Interviewer: The target is a PRC-barrel domain-containing protein from a Thermoproteota archaeon, possibly just one domain of it. Its sequence is: MARRVSELYDLEVYTTDGKFIGTVDDIVFDDAGGRLAAIVVALDEKGRERRTIPYSAIRACADIILVSV

The starting design is a 93-residue minibinder: SKERALKRELARALARTQAALSEGKISDEEAAARAEEIIAEAKKGEGFDEVIRMLEELAELLKKLASSGGLSRKERYEKARKKFFDVLMKIQQ

The predicted pose of the binder on its target:
């Protein structure tokens, strides 16, 4: 089932081994393929540092995001 | 919906518990207590019977690990890590 991209913003992102990474700050869309390419995760509350995580690393993406990194 | 909001609350609470345990900020006993609080919250909703069963198994595992005198903190966490992941995946189905 399709979801609105806006539902992903501010979700908490954790590694599969239980480490908190941060919250979703932006989304990278692949306009050539028409699909989600990556999430951009703010590593601090002010968003001064960010980490881009490719979609292929996402293991669950519903109420929280779990990534294998 | 109310069920969707509860799912988010449960997933966030459990993920935060796992992170705190992984980082050594809480003990296995404290993690088990938090899992029991999450069970209580899950019982307020509908459709969480399997999540509750899995959380009960996790809480029991954490209690056993808390009394394990021969294992390091990291060894105890490694024994719990997959169960945390399995419950988080189930909540989010």
């Amino acid at each position: 089932m399709a979801r609105r991209v806006s539902e992903l913003y501010d979700l908490e992102v954790y590694t599969t081994d239980g480490k908190f990474i941060g919250t979703v700050d932006d989304i990278v869309f692949d306009d050539a393929g028409g699909r989600l390419a990556a999430i951009v995760v703010a590593l601090d509350e002010k968003g001064r540092e960010r980490r881009t995580i490719p979609y292929s690393a996402i293991r669950a993406c519903a109420d929280i995001i779990l990534v294998s990194v | 919906s109310k069920e969707r909001a509860l799912k988010r609350e449960l997933a966030r609470a459990l993920a935060r518990t796992q992170a705190a345990l992984s980082e050594g900020k809480i003990s296995d006993e404290e993690a088990a207590a938090r899992a029991e609080e999450i069970i209580a919250e899950a019982k307020k909703g509908e459709g969480f019977d399997e999540v509750i069963r899995m959380l009960e198994e996790l809480a029991e595992l954490l209690k056993k690990l808390a009394s394990s005198g021969g294992l390091s903190r990291k060894e105890r966490y490694e024994k719990a890590r997959k169960k945390f992941f399995d419950v988080l995946m189930k909540i989010q189905q």

Where does it sit on the target?

Designer: Its first and fourth helices lie against a patch of strands and loops. The target's strands present Glu12, Tyr14, Ala60 and Leu66. One loop carries Thr16, Asp17 and Gly18, and another carries Ala62, Asp63 and Ile64. All the structures and binding changes here are computational predictions, not observations.

Interviewer: The first round changes binder Arg8 to Met. The arginine, in helix 1, rests against target Asp63. Is that an improvement or a regression?

Designer: Neither; predicted binding is on par. Methionine touches the same aspartate, which suggests that a positive charge adds little here. The starting design remains the parent, meaning the best design so far, on which the next mutation is made.

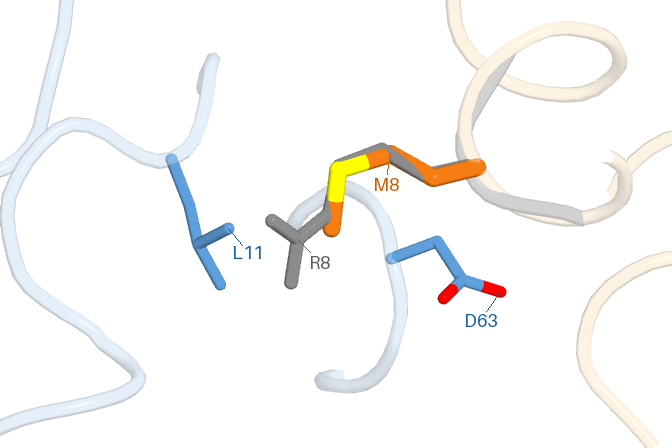
Arg8 to Met beside target Leu11 and Asp63, with the old side chain gray, the new one orange and target residues blue. In every panel, a dashed line is a polar contact in that particular model; only those that persist from model to model count as bonds in the text.

Interviewer: Next come Ala19 to Ser and Ser22 to Lys, both in helix 1. The alanine lies against target Tyr14, while the serine only grazes target Asp17 and Gly18. Should this variant bind worse than the parent?

Designer: No, it is predicted to bind far better, and both mutations carry forward. Ser19 sits against target Gly18, and Lys22 forms a salt bridge with target Asp17. Binder Gln18 shifts from Gly18 to Asp17 and gains a hydrogen bond to the backbone of target Thr16. Binder Tyr77 moves its hydrogen bond from Asp17's backbone to its side chain, while Arg8 leaves target Asp63. The new charge pair may anchor the loop, but neither mutation can be credited alone.

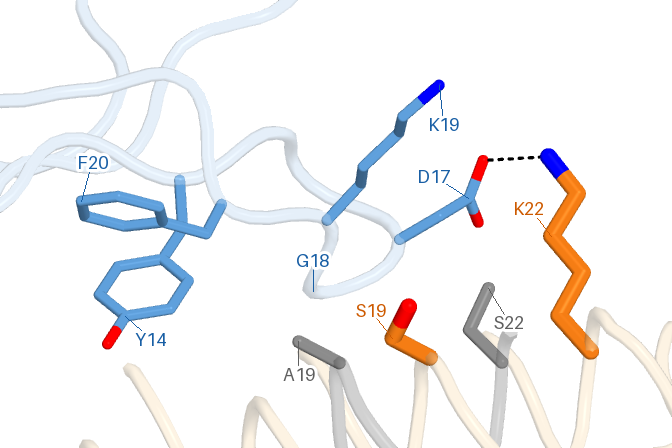
Ala19 to Ser and Ser22 to Lys, with target Tyr14, Asp17, Gly18, Lys19 and Phe20.

Interviewer: In this parent, Arg12 of helix 1 forms a salt bridge with target Glu12. If I drop Arg12 to Tyr from consideration, do I miss a better binder?

Designer: No, drop it; predicted binding declines steeply. The variant cannot be placed reliably on the target, so its contacts are unknown. A likely cause is that neutral tyrosine cannot replace the charge pairing.

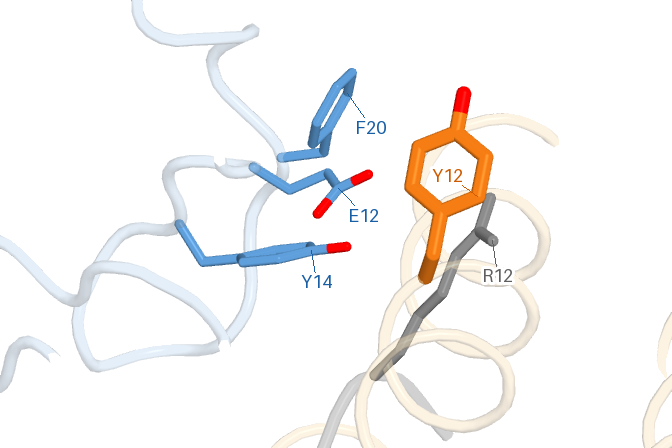
Arg12 to Tyr, with target Glu12, Tyr14 and Phe20.

Interviewer: In helix 4, Tyr77 hydrogen-bonds to target Asp17. Does Tyr77 to Phe leave affinity intact?

Designer: No, modelled affinity drops. Phenylalanine hardly reaches the aspartate. It keeps the ring but lacks the hydroxyl, so the missing hydrogen bond is the probable cost.

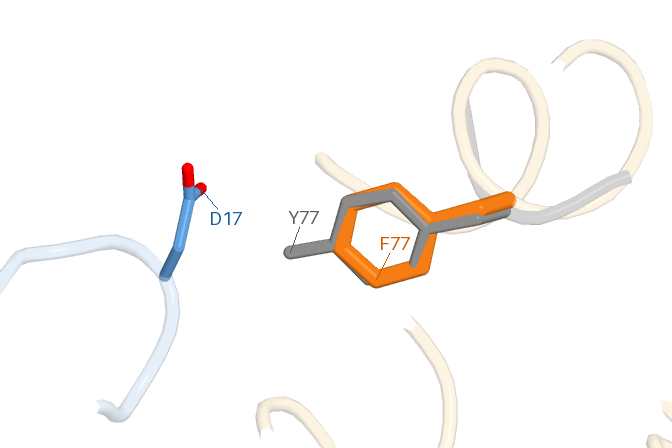
Tyr77 to Phe, with target Asp17.

Interviewer: Binder Arg81, a turn further along, makes a salt bridge with the same aspartate that Tyr77 bonds to. How would you describe the impact of Tyr77 to Arg together with Arg81 to Phe?

Designer: Strongly negative, by the prediction. Neither new residue keeps a stable contact with the target. Further away, binder Gln92 touches target Ala60 but loses its hydrogen bond to the backbone of target Asp63. Apparently a nearby arginine is not enough; the partners of Asp17 must be positioned to reach it.

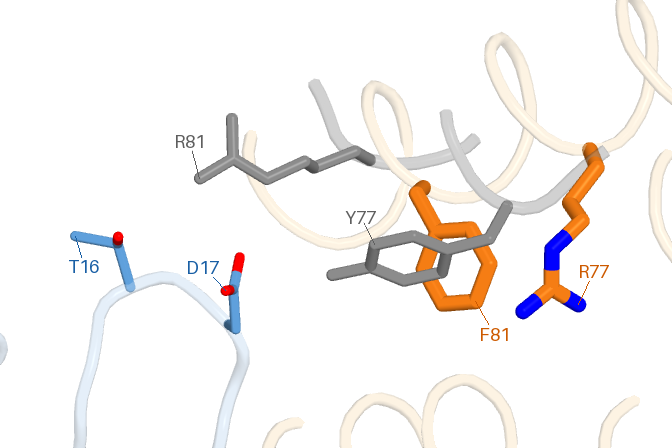
Tyr77 to Arg and Arg81 to Phe, with target Thr16 and Asp17.

Interviewer: Gln92, near the end of helix 4, touches target Ala62 and hydrogen-bonds to the backbone of target Asp63 and Ile64. What is your verdict on Gln92 to Tyr?

Designer: Unfavourable; computed binding falls sharply. No dependable bound arrangement emerges. A rigid aromatic ring may be too bulky for the space beside that loop.

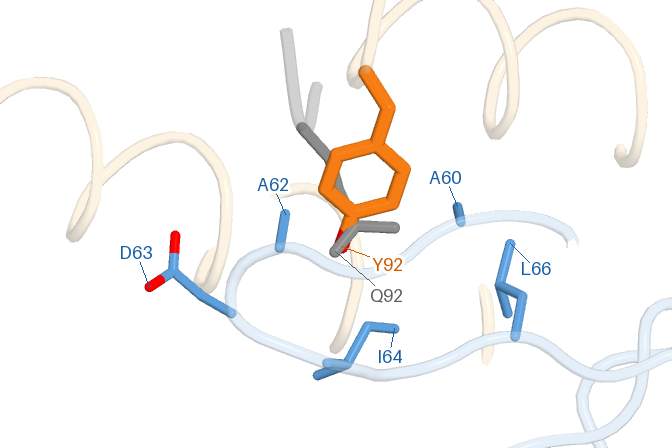
Gln92 to Tyr, with target Ala60, Ala62, Asp63, Ile64 and Leu66.

Interviewer: This round pairs Arg34 to Lys with Tyr77 to Phe. Arg34, in helix 2, has no lasting target contact, and Tyr77 has its bond to target Asp17. Improvement or regression?

Designer: A predicted regression. Lys34 does not engage the target either, Phe77 only brushes Asp17, and binder Gln18 loses its bond to the backbone of target Thr16. The outcome resembles that of Phe77 alone, so the lost hydroxyl probably accounts for it.

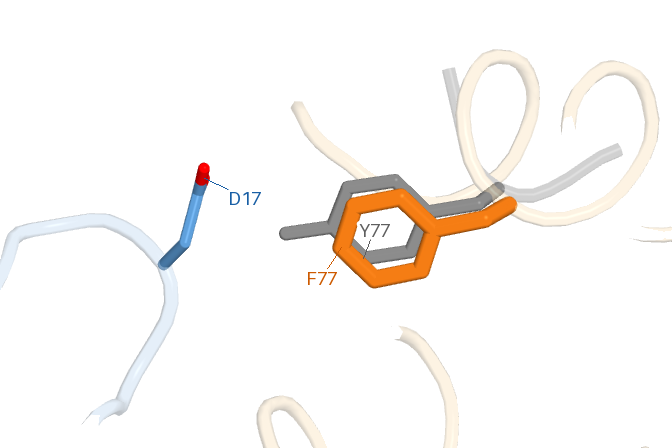
Tyr77 to Phe, shown beside target Asp17.

Interviewer: Now take Gln18 to Lys with Gln92 to Leu. Both binder glutamines hydrogen-bond to the target's backbone, the first at Thr16 and the second at Asp63 and Ile64. Should I expect weaker binding?

Designer: Yes, it is expected to be much weaker than the parent's. The variant has no trustworthy placement. Replacing both amides may loosen the hold on both loops, though the blame cannot be divided between them.

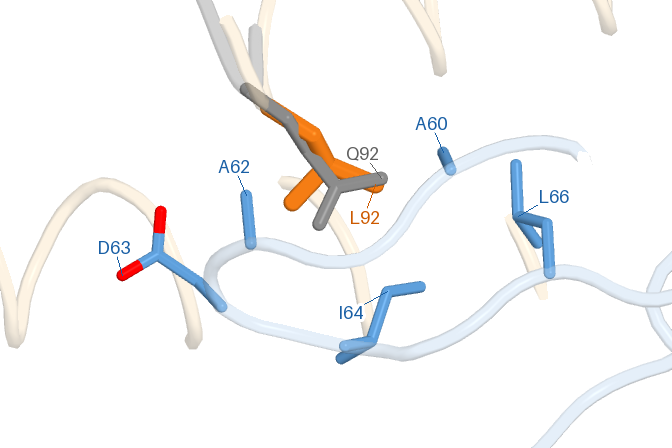
Gln92 to Leu, with the variant laid onto the parent's pose beside target Ala60, Ala62, Asp63, Ile64 and Leu66.

Interviewer: Binder Arg12 and Lys22 form salt bridges with target Glu12 and Asp17, respectively. Would skipping Arg12 to Tyr plus Lys22 to Arg mean missing a better binder?

Designer: No, modelled binding is far worse, and the binder's position is again uncertain. Tyr12 alone does as much, so I can only infer that Arg22 fails to rescue it.

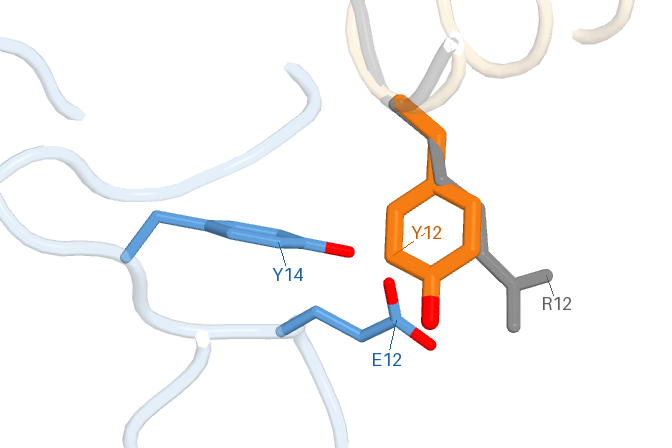
Arg12 to Tyr, with the variant laid onto the parent's pose beside target Glu12 and Tyr14.

Interviewer: Back to binder Gln92, with its backbone bonds to target Asp63 and Ile64. Does affinity survive Gln92 to Val intact?

Designer: No, predicted affinity drops. Valine touches target Ile64, but the hydrogen bonds and the contact with target Ala62 are gone. This short, branched side chain seems to bury too little surface to compensate.

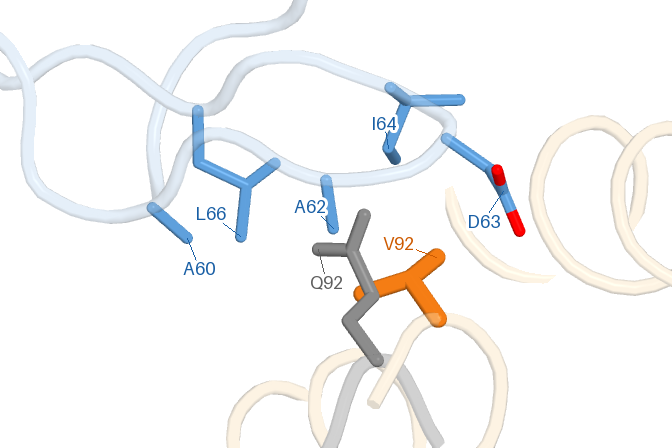
Gln92 to Val, with target Ala60, Ala62, Asp63, Ile64 and Leu66.

Interviewer: Arg4 in helix 1 pairs with target Asp63, though it is near the like charge of target Arg3. Met89 in helix 4 rests on target Ala60. What is the impact of Arg4 to Met with Met89 to Arg?

Designer: Very negative, according to the prediction. Met4 scarcely meets Asp63, and Arg89 finds no steady partner. Any relief from repulsion appears outweighed by losing a salt bridge, a nonpolar contact, or both.

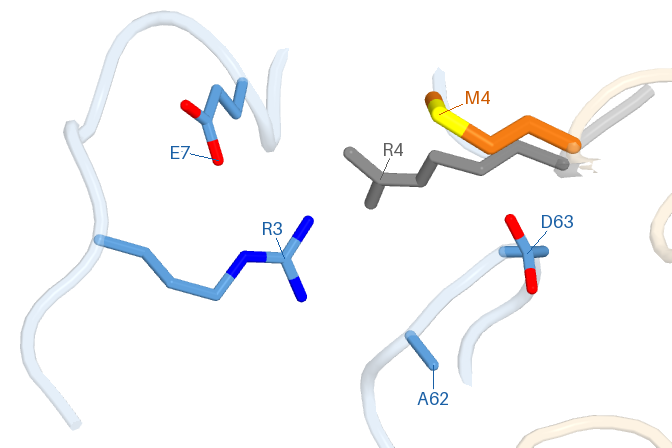
Arg4 to Met, with target Arg3, Glu7, Ala62 and Asp63.

Interviewer: Ala15 in helix 1 lies against target Tyr14, and Met89 against target Ala60. What verdict would you give Ala15 to Val with Met89 to Phe?

Designer: Unfavourable; expected binding goes far down. There is no reliable complex, so contacts cannot explain it. Valine branches close to the backbone, which suits helices poorly, and phenylalanine is less adaptable than methionine. Either could be responsible.

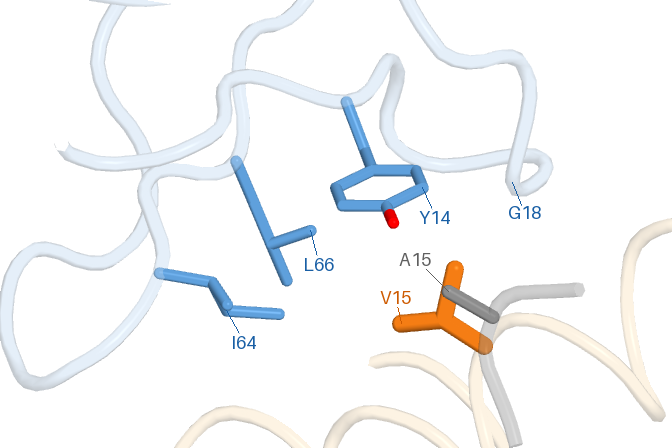
Ala15 to Val, with target Tyr14, Gly18, Ile64 and Leu66.

Interviewer: In the parent, Leu88 of helix 4 only skims target Leu66. Is Leu88 to Val a step forward or back?

Designer: Neither; computed binding is about level, and the parent stays. Val88 settles against Leu66, and binder Arg8 regains contact with target Asp63, with no evident benefit. The position seems to tolerate either aliphatic side chain.

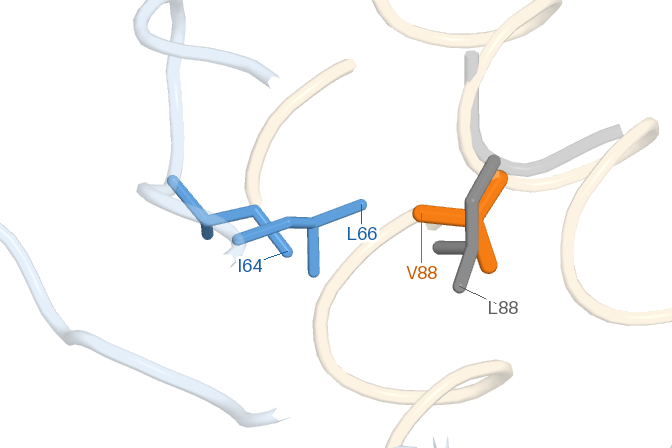
Leu88 to Val, with target Ile64 and Leu66.

Interviewer: Arg12 to His replaces the binder's salt-bridge partner for target Glu12. Should it bind worse than the parent?

Designer: Yes, far worse in the prediction. Histidine does hydrogen-bond to target Glu12 and Tyr14, but it is shorter and usually neutral. Together with the tyrosine result, that suggests this position needs positive charge and reach.

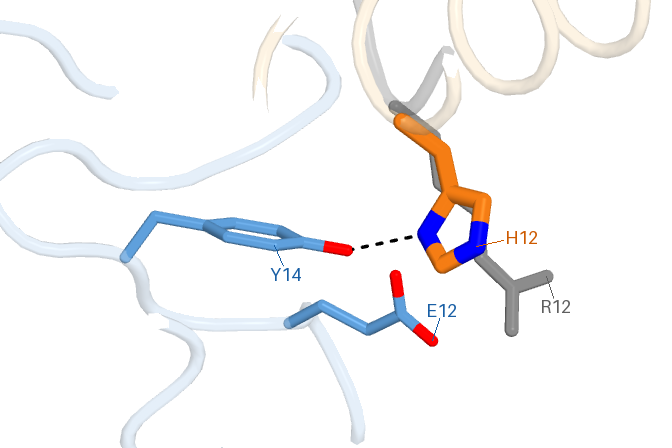
Arg12 to His, with target Glu12 and Tyr14.

Interviewer: Next is Ala15 to Leu, where the binder's alanine touches target Tyr14. If I drop this one, do I miss a better binder?

Designer: Yes, keep it; it is predicted to bind better and becomes the parent. Leucine spans target Tyr14, Gly18, Ile64 and Leu66, while binder Ala11 loses touch with Ile64. It probably fills a hydrophobic space that alanine leaves open. Leucine reaches further than valine and suits a helix better, although the valine round also changes Met89, which clouds the comparison.

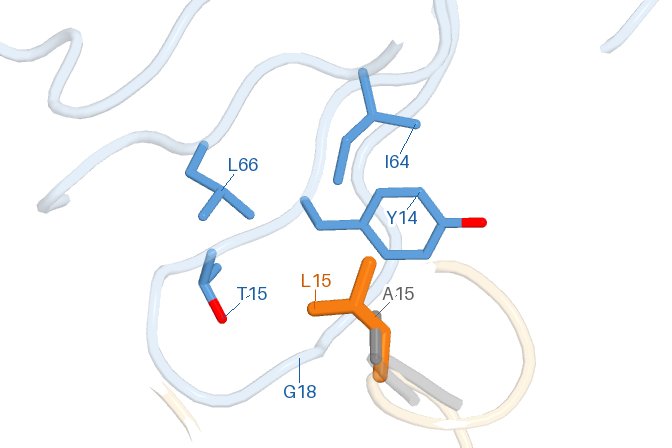
Ala15 to Leu, with target Tyr14, Thr15, Gly18, Ile64 and Leu66.

Interviewer: In this parent, Gln92 touches target Ala62 and Ile64 and keeps its bonds to that loop's backbone. Does Gln92 to Met leave affinity unchanged?

Designer: No, predicted affinity actually increases, making this the new parent. Methionine gives up the hydrogen bonds but lies across target Ala60, Ala62, Ile64 and Leu66. A long, flexible, nonpolar chain seems to follow this surface where valine is too short and tyrosine too bulky.

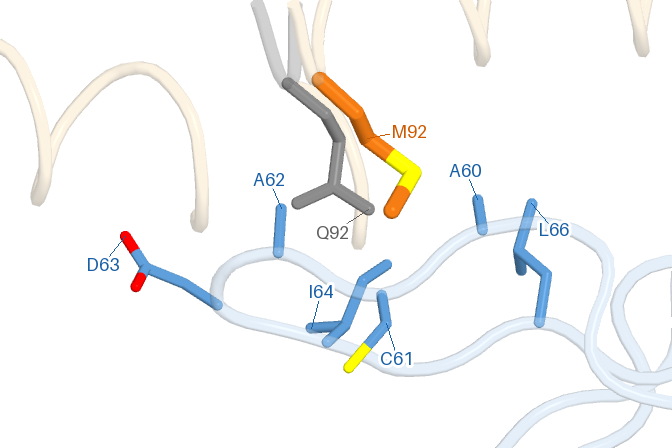
Gln92 to Met, with target Ala60, Cys61, Ala62, Asp63, Ile64 and Leu66.

Interviewer: Binder Gln18 bonds to the backbone of target Thr16 and leans on target Asp17. How would you describe the effect of Gln18 to Arg?

Designer: Heavily negative for modelled binding, with no convincing placement on the target. Positive charge might look attractive near an aspartate, but the amide's fit to the backbone probably matters more. The earlier variant containing Lys18 is consistent with that.

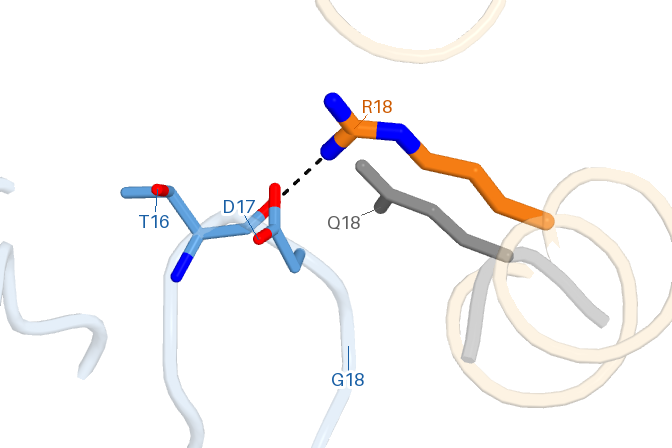
Gln18 to Arg, with target Thr16, Asp17 and Gly18.

Interviewer: Binder Tyr77 now both rests on target Asp17 and hydrogen-bonds to it. What is the verdict on Tyr77 to Phe in this parent?

Designer: Unfavourable; computed binding goes down. The ring still lies against Asp17 this time, which points more clearly to the hydroxyl as the useful part.

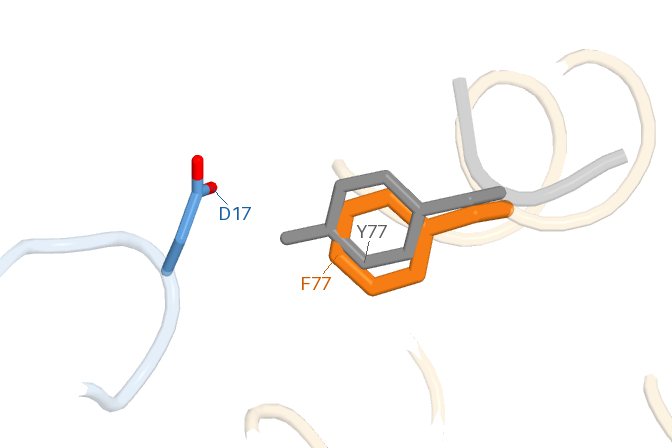
Tyr77 to Phe, next to target Asp17.

Interviewer: And Tyr77 to Trp, starting from those same contacts with target Asp17: improvement or regression?

Designer: A large predicted regression. Tryptophan makes only glancing contact with Asp17. Elsewhere, binder Arg8 and Arg12 pick up contacts with target Asp63 and Ile64, respectively, and binder Arg4 approaches the like-charged target Arg3. Tryptophan can donate a hydrogen bond, but its larger ring presumably cannot put the donor where tyrosine does.

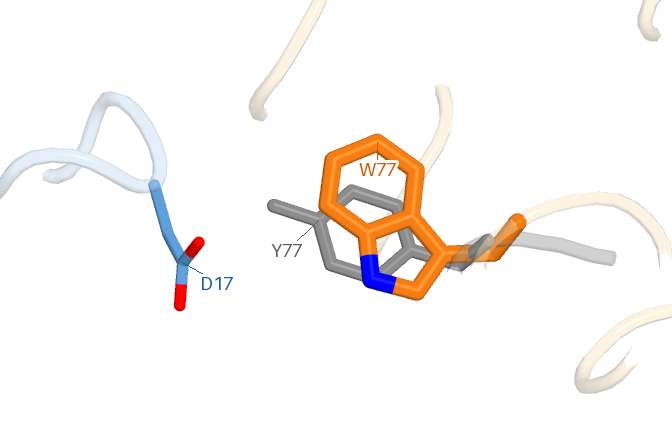
Tyr77 to Trp, with target Asp17.

Interviewer: Which design comes out best overall?

Designer: The one carrying Ala15 to Leu, Ala19 to Ser, Ser22 to Lys and Gln92 to Met. It is predicted to bind far better than the start, and its interface is modelled with confidence. Its sequence is: SKERALKRELARALLRTQSALKEGKISDEEAAARAEEIIAEAKKGEGFDEVIRMLEELAELLKKLASSGGLSRKERYEKARKKFFDVLMKIMQ

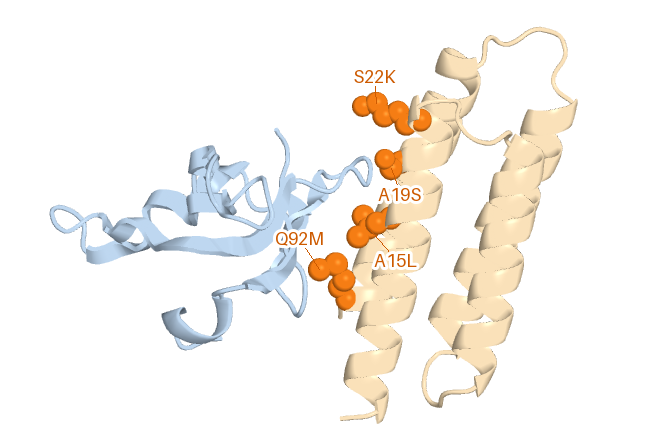
The whole final complex, with the target pale blue, the binder pale orange and the side chains that differ from the start as orange spheres.

Interviewer: So what does this target want from a binder?

Designer: The predictions favour well-placed polar partners around the target's Asp17 loop. Binder Lys22 and Arg81 supply positive charge, Tyr77 a hydroxyl, and Gln18 an amide for the backbone, with small Ser19 alongside. Target Glu12 is best served by a long, positive side chain, binder Arg12. The evidence is most direct for Arg12, Gln18 and Tyr77, since the others change only in pairs.

On the target's nonpolar patch of Tyr14, Ala60, Ala62, Ile64 and Leu66, they favour hydrophobic side chains with reach: leucine at binder position 15 and methionine at 92. Binder Phe85, Leu88 and Met89 complete the packing, and positions 8 and 88 show some tolerance.

They argue against tyrosine or histidine at binder position 12, arginine at 18, phenylalanine or tryptophan at 77, and a short branched chain or bulky ring at 92. Giving up hydrogen bonds pays off here only where the replacement fits broadly against the nonpolar surface.